Designing a nanobody against a gammaproteobacterial aminopeptidase

The starting design is a nanobody set against a mostly helical surface of an aminopeptidase from Gammaproteobacteria.

Target sequence, possibly a single domain: MRKDKQKVIGEPMSDEQVAAFLNARPYADESVEQHILTRAYRGLRIEDFERFLVMFKAEGYDLNATDREGKTFLDTVRQHSRGEEYVAALEAAGAR

Starting nanobody: EVQLVESGGGLVQAGGSLRLSCVASGIILGNYMNAWYRQPPGNERDWVATIYGGIAAYADSVKGRFTVSRDNAKNTLYLQMNSLEPEDTATYYCWDNKNKIWGQGTLVTVSS

Backbone model:
């Protein structure tokens, strides 16, 4: 089943607000990377998401970390309708 | 006309340095997401580095040796490449993510 990417509406976030997404921590059965990426993807408009991704990678997180099914976050987003800009951002930050 | 033009490539000995430039025209790079990629001969284009605003990220293979930067007054993206290795031999491309535009590429050859 494909899920549509919901449009995020709002004012641009500050660097501090965007960086706060890096503080998210998972339930016990989810990787830190997958949890942080999921919350950022759901919560950030594209320009803030792009900036978040560079911060995420610069902190040393693994952009290609897999979920419980062995899928990367990029694999998941590619299945979403209207996720094209987010796919492009992920790829430009080094996602595979 | 909108384009990205890379320059600064050439032949260099292992251990040497080069600085690549990517000059944008018809668009403004600003503080948005810009990246460097490279395509080794006969291989796929690989991600190298990305900058957004004042924050940069690097592929593991180049971290500590390469530095991406941008000069907004000159509308130019840079890649400083130090401690070059033969495996860094490739055509280097710049990418502007906002406008989805590639440059033409500049060849870097690192001899052993």
């Amino acid at each position: 089943m494909r899920k549509d990417k919901q449009k995020v509406i709002g004012e641009p976030m500050s660097d501090e607000q965007v960086a706060a997404f890096l503080n998210a921590r998972p339930y016990a059965d989810e990787s830190v990377e997958q949890h942080i990426l999921t919350r950022a993807y759901r919560g950030l408009r594209i320009e803030d998401f792009e900036r978040f991704l560079v911060m995420f990678k610069a902190e040393g997180y693994d952009l290609n970390a897999t979920d419980r099914e062995g899928k990367t976050f990029l694999d998941t987003v590619r299945q979403h309708s209207r996720g094209e800009e987010y796919v492009a951002a992920l790829e430009a930050a080094g996602a595979r | 006309e909108v384009q990205l033009v890379e320059s600064g490539g050439g032949l260099v000995q292992a251990g040497g340095s080069l600085r690549l430039s990517c000059v944008a025209s018809g668009i403004i790079l600003g503080n948005y997401m810009n990246a460097w990629y490279r395509q080794p001969p006969g291989n796929e284009r690989d991600w190298v580095a990305t900058i957004y605003g004042g924050i940069a990220a690097y592929a593991d293979s180049v971290k500590g040796r390469f530095t991406v930067s941008r000069d907004n007054a000159k509308n130019t993206l840079y890649l400083q490449m130090n401690s070059l290795e033969p495996e860094d031999t490739a055509t280097y491309y710049c990418w502007d993510n906002k406008n989805k535009i590639w440059g033409q590429g500049t060849l870097v050859t690192v001899s052993s």

Residues are numbered sequentially along each chain, not by an antibody scheme. Every structure and effect described here comes from computer prediction, not experiment.

The binder's CDR2 loop lies along the target helix bearing E50, R51, V54 and M55. Its M33, in CDR1, bridges target E50 and A89, A92 and A93 of a second helix. From the framework, Y37 and W47 hydrogen-bond to the target backbone at E91 and A92, while in CDR3, N97 hydrogen-bonds to target E50. Each mutant is compared with the parent sequence, meaning the best design so far.

1. Q: Binder T50, in CDR2, hydrogen-bonds to the backbone of target A92. Is T50S affinity-enhancing, affinity-reducing or affinity-neutral?

A: Strongly affinity-reducing, by prediction, and no reliable complex emerges. Serine keeps the hydroxyl but lacks the methyl, so filling this space probably matters.

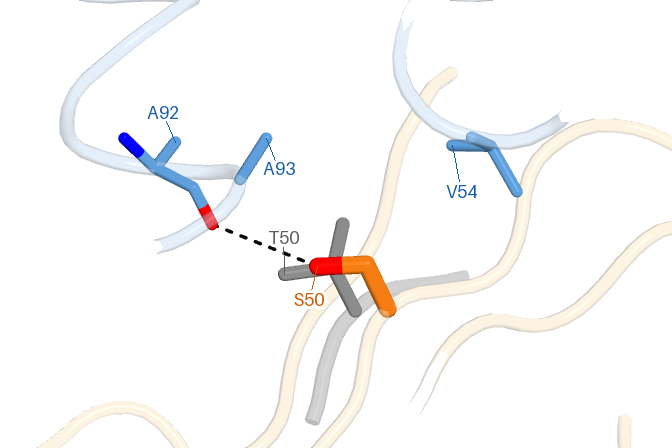
T50S near target V54, A92 and A93, with the old side chain gray, the new one orange and target residues blue. In every panel, a dashed line is a polar contact in that particular model; the text goes by what most predictions agree on, which may be fewer bonds.

2. Q: Binder K100, in CDR3, rests against target A88. Does K100P improve binding, or is it a liability?

A: It's a serious predicted liability, leaving the binder's placement uncertain. Proline restricts the backbone and may distort the loop.

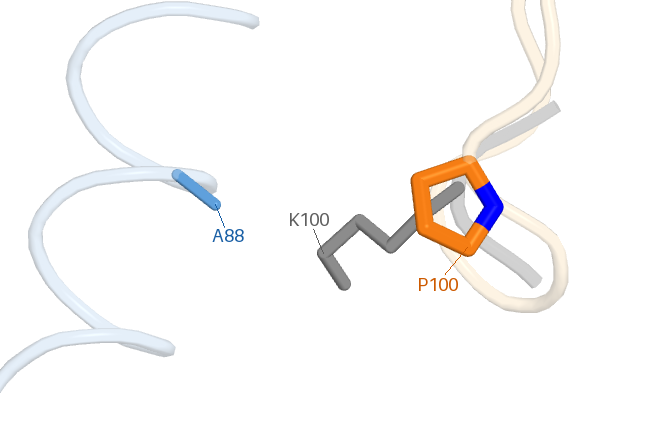
K100P overlaid on the parent's pose, beside target A88.

3. Q: Binder A35, in CDR1, just grazes target A92. Does the A35E mutant bind worse than the parent sequence?

A: Yes, it is predicted to bind far worse, with no convincing arrangement. There is probably little room for a longer side chain, and burying a charge is costly.

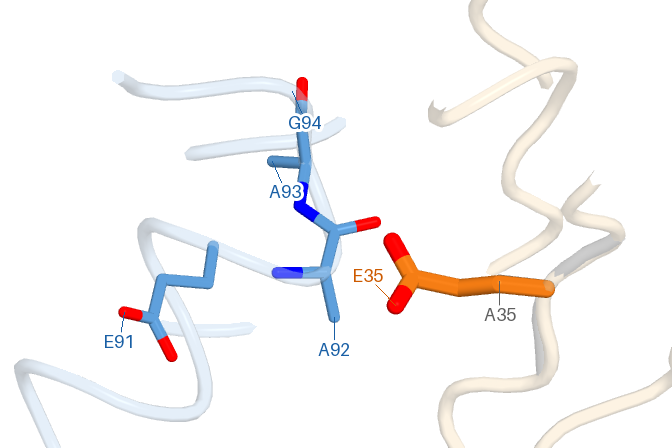
A35E overlaid on the parent's pose, near target E91, A92, A93 and G94.

4. Q: Binder Y52, in CDR2, hydrogen-bonds to the backbone of target E47 and lies against E50, R51 and V54. Does Y52K weaken binding?

A: No, it strengthens predicted binding, and this mutant becomes the parent sequence. Lysine gives up target E47 and V54 but stays against E50 and R51, forming a salt bridge with E50 that likely explains the gain. Binder A57 also gains contact with target V54, and binder N97 with A88.

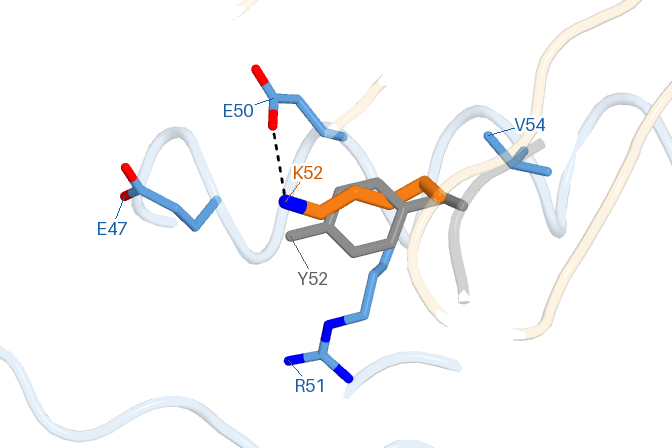
Y52K among target E47, E50, R51 and V54.

5. Q: Binder K52 now pairs with target E50. How would you categorise K52E?

A: As sharply affinity-reducing in the prediction, which finds no dependable docking. Glutamate cannot make that salt bridge and presumably repels target E50. K52 stays.

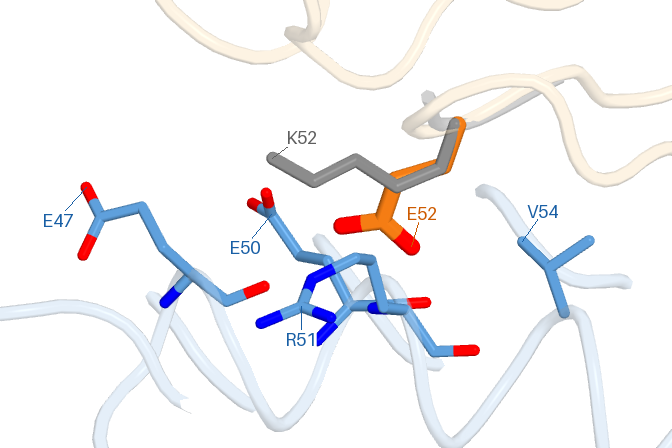
K52E overlaid on the parent's pose, with target E47, E50, R51 and V54.

6. Q: Binder A57, in CDR2, touches target V54 and K57. Is A57W an improvement or a liability?

A: A major liability for predicted binding, with no trustworthy fit. Alanine sits close to the helix, and an indole ring probably forces the partners apart.

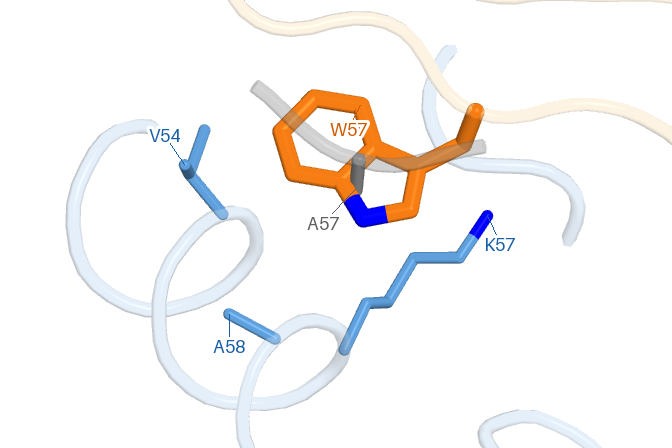
A57W beside target V54, K57 and A58.

7. Q: In the parent sequence, binder N97 touches target A88 and A92. Is the nanobody a worse binder after N97L?

A: Yes, much worse by prediction. Leucine adds target A89, and binder W95 reaches A92, but binder W47 loses its hydrogen bond to the A92 backbone. The extra nonpolar contact may come at the cost of shifting the binder.

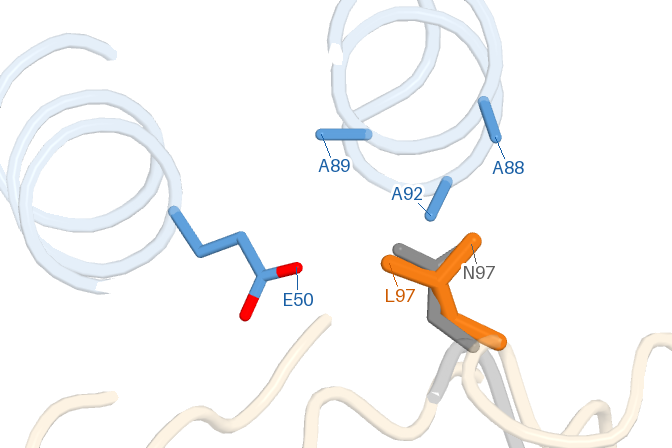
N97L near target E50, A88, A89 and A92.

8. Q: Does N97W, at the same CDR3 contact with target A88 and A92, weaken binding?

A: Yes, the computed loss is large, and the complex is left undefined. Tryptophan is probably too bulky to sit against these alanines without displacing the binder.

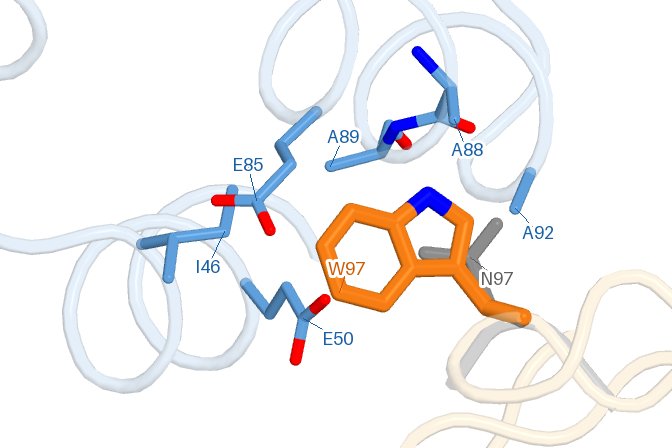
N97W overlaid on the parent's pose, near target E50, E85, A88, A89 and A92.

9. Q: Binder I55, in CDR2, covers target V54 and M55. Does I55Y enhance affinity, reduce it or leave it unchanged?

A: It is predicted to be about affinity-neutral, so I55 stays. Tyrosine keeps both contacts and reaches target D15, adding a hydrogen bond. That bond may earn little because water can satisfy the same groups.

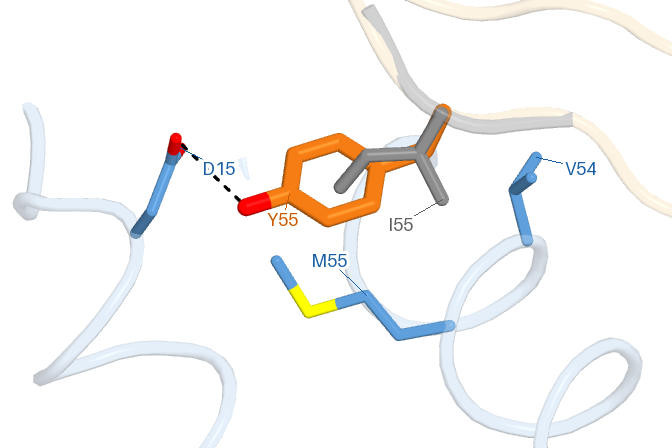
I55Y with target D15, V54 and M55.

10. Q: Binder T50 touches target A92 and hydrogen-bonds to its backbone. Does T50V help binding or hurt it?

A: It improves predicted binding, and joins K52 in the parent sequence. Valine loses the hydrogen bond but nestles among target V54, A92 and A93. Taken with the serine result, this suggests that a branched shape filling a nonpolar hollow matters more than the hydroxyl.

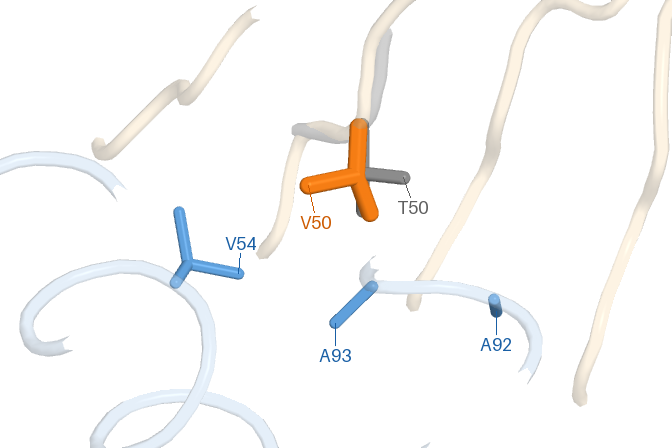
T50V among target V54, A92 and A93.

11. Q: Binder I55 still lies on target V54 and M55. Does the I55P mutant bind worse than the new parent sequence?

A: Yes, it is expected to bind far worse, and cannot be placed with confidence. Proline may bend CDR2 away from the helix.

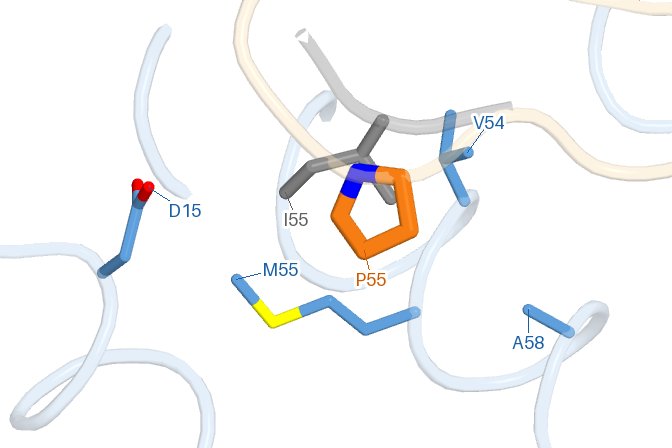
I55P overlaid on the parent's pose, near target D15, V54, M55 and A58.

12. Q: Does I55S, over the same target V54 and M55, weaken binding?

A: Yes, severely in the prediction, which gives no credible complex. Serine probably offers too little carbon surface to cover this hydrophobic pair.

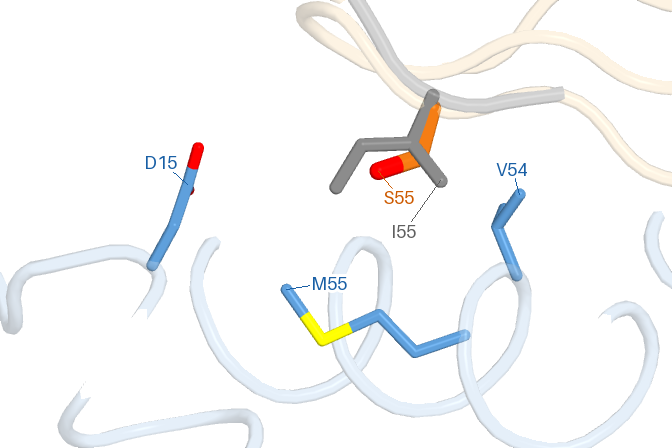
I55S overlaid on the parent's pose, with target D15, V54 and M55.

13. Q: And which category fits I55T, again replacing the isoleucine against target V54 and M55?

A: Roughly affinity-neutral, as computed, and I55 is retained. Threonine holds both contacts. Its one methyl more than serine seems to supply enough nonpolar surface.

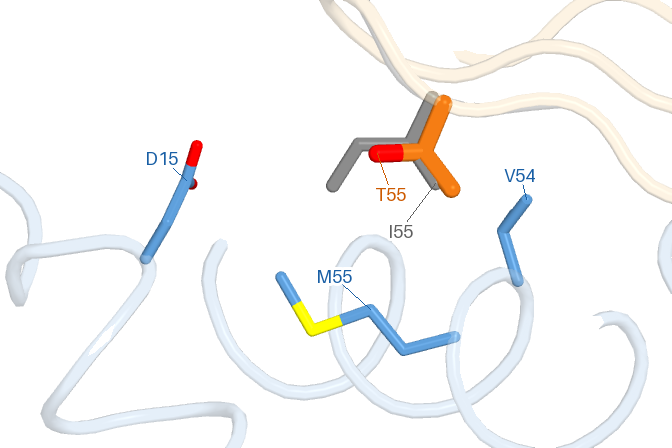
I55T beside target D15, V54 and M55.

14. Q: Binder N97 still meets target A88 and A92. Does N97I improve binding, or is it a liability?

A: It's a large predicted liability. Like leucine, isoleucine adds target A89 while a contact elsewhere disappears, here between binder V50 and target A92. Again the binder seems to be nudged out of place.

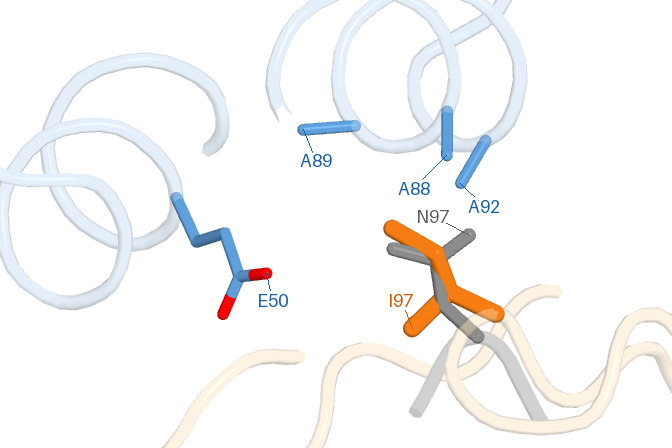
N97I near target E50, A88, A89 and A92.

15. Q: Is binding worse after N97H, which puts a polar ring where asparagine touches target A88 and A92?

A: Yes, predicted binding is worse, though less drastically than with the other replacements. Histidine keeps both contacts, but binder M33 loses target A89, and binder V50 loses A92 and A93. Polarity may soften the penalty, yet the ring still seems too large.

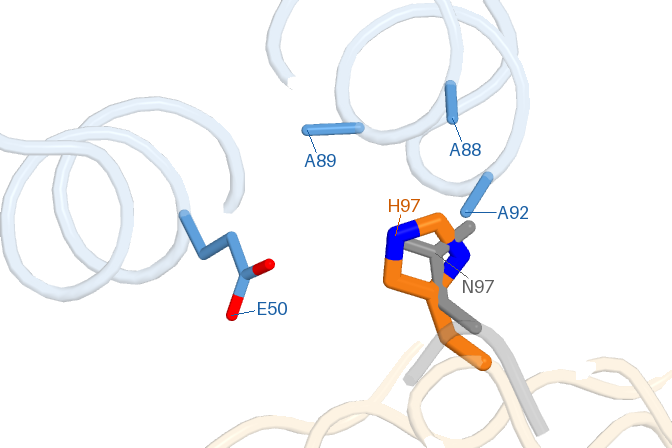
N97H with target E50, A88, A89 and A92.

16. Q: Binder V50 sits among target V54, A92 and A93. Does V50Y weaken binding?

A: Yes, it greatly weakens predicted binding, and no reliable fit remains. A hollow that suits valine probably cannot hold an aromatic ring.

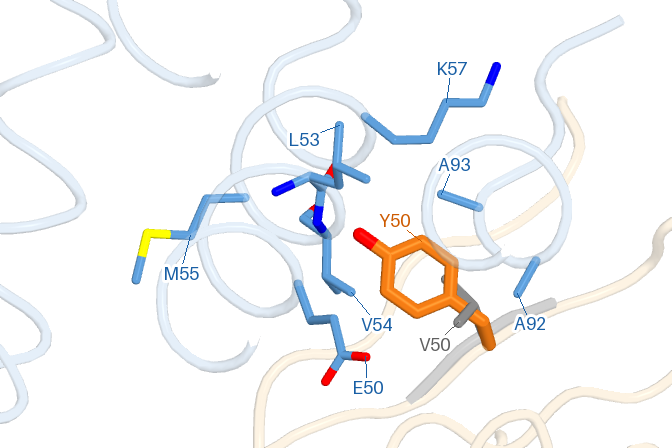
V50Y overlaid on the parent's pose, near target L53, V54, K57, A92 and A93.

17. Q: Binder M33 spans target E50, A89, A92 and A93. Is M33R affinity-enhancing, affinity-reducing or affinity-neutral?

A: Heavily affinity-reducing, by prediction, with the docking left in doubt. Arginine might in principle pair with target E50, but a bulky charged group probably fits poorly against the alanines.

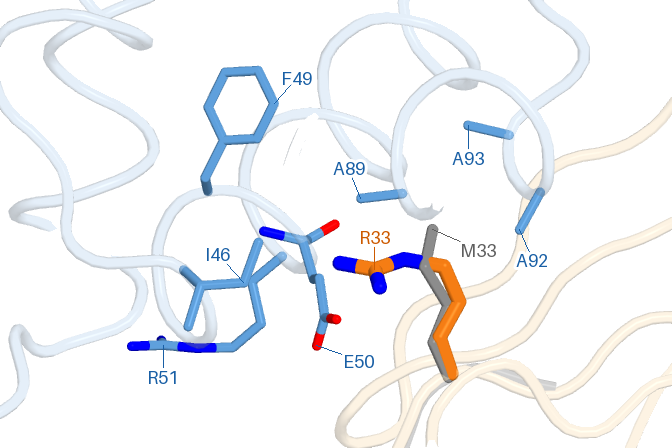
M33R overlaid on the parent's pose, near target E50, A89, A92 and A93.

The best design overall carries Y52K and T50V. It has a confidently modelled interface and is predicted to bind far better than the starting nanobody.

Final nanobody: EVQLVESGGGLVQAGGSLRLSCVASGIILGNYMNAWYRQPPGNERDWVAVIKGGIAAYADSVKGRFTVSRDNAKNTLYLQMNSLEPEDTATYYCWDNKNKIWGQGTLVTVSS

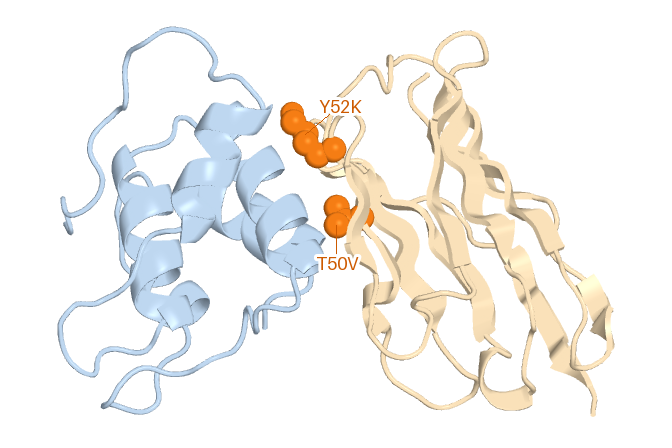
The whole final complex, with the target pale blue, the binder pale orange and the side chains changed from the start as orange spheres.

What does this target want from a binder? The predictions favor close nonpolar packing across its two helices, with a salt bridge alongside. That means valine at binder position 50 against target V54, A92 and A93, methionine at 33 against the alanine-rich helix, and lysine at 52 to pair with target E50. Binder position 55 needs to cover target V54 and M55, which isoleucine, threonine and tyrosine do about equally well. The predictions also favor keeping alanine at binder positions 35 and 57, and asparagine at 97. Framework Y37 and W47, never mutated here, supply hydrogen bonds to the target backbone.

The changes to avoid, on these predictions, are large rings at binder positions 50, 57 and 97, leucine or isoleucine at 97, serine at 50 or 55, proline at 55 or 100, arginine at 33 and glutamate at 35 or 52. A new contact seems worth having only when it leaves the rest of the interface seated.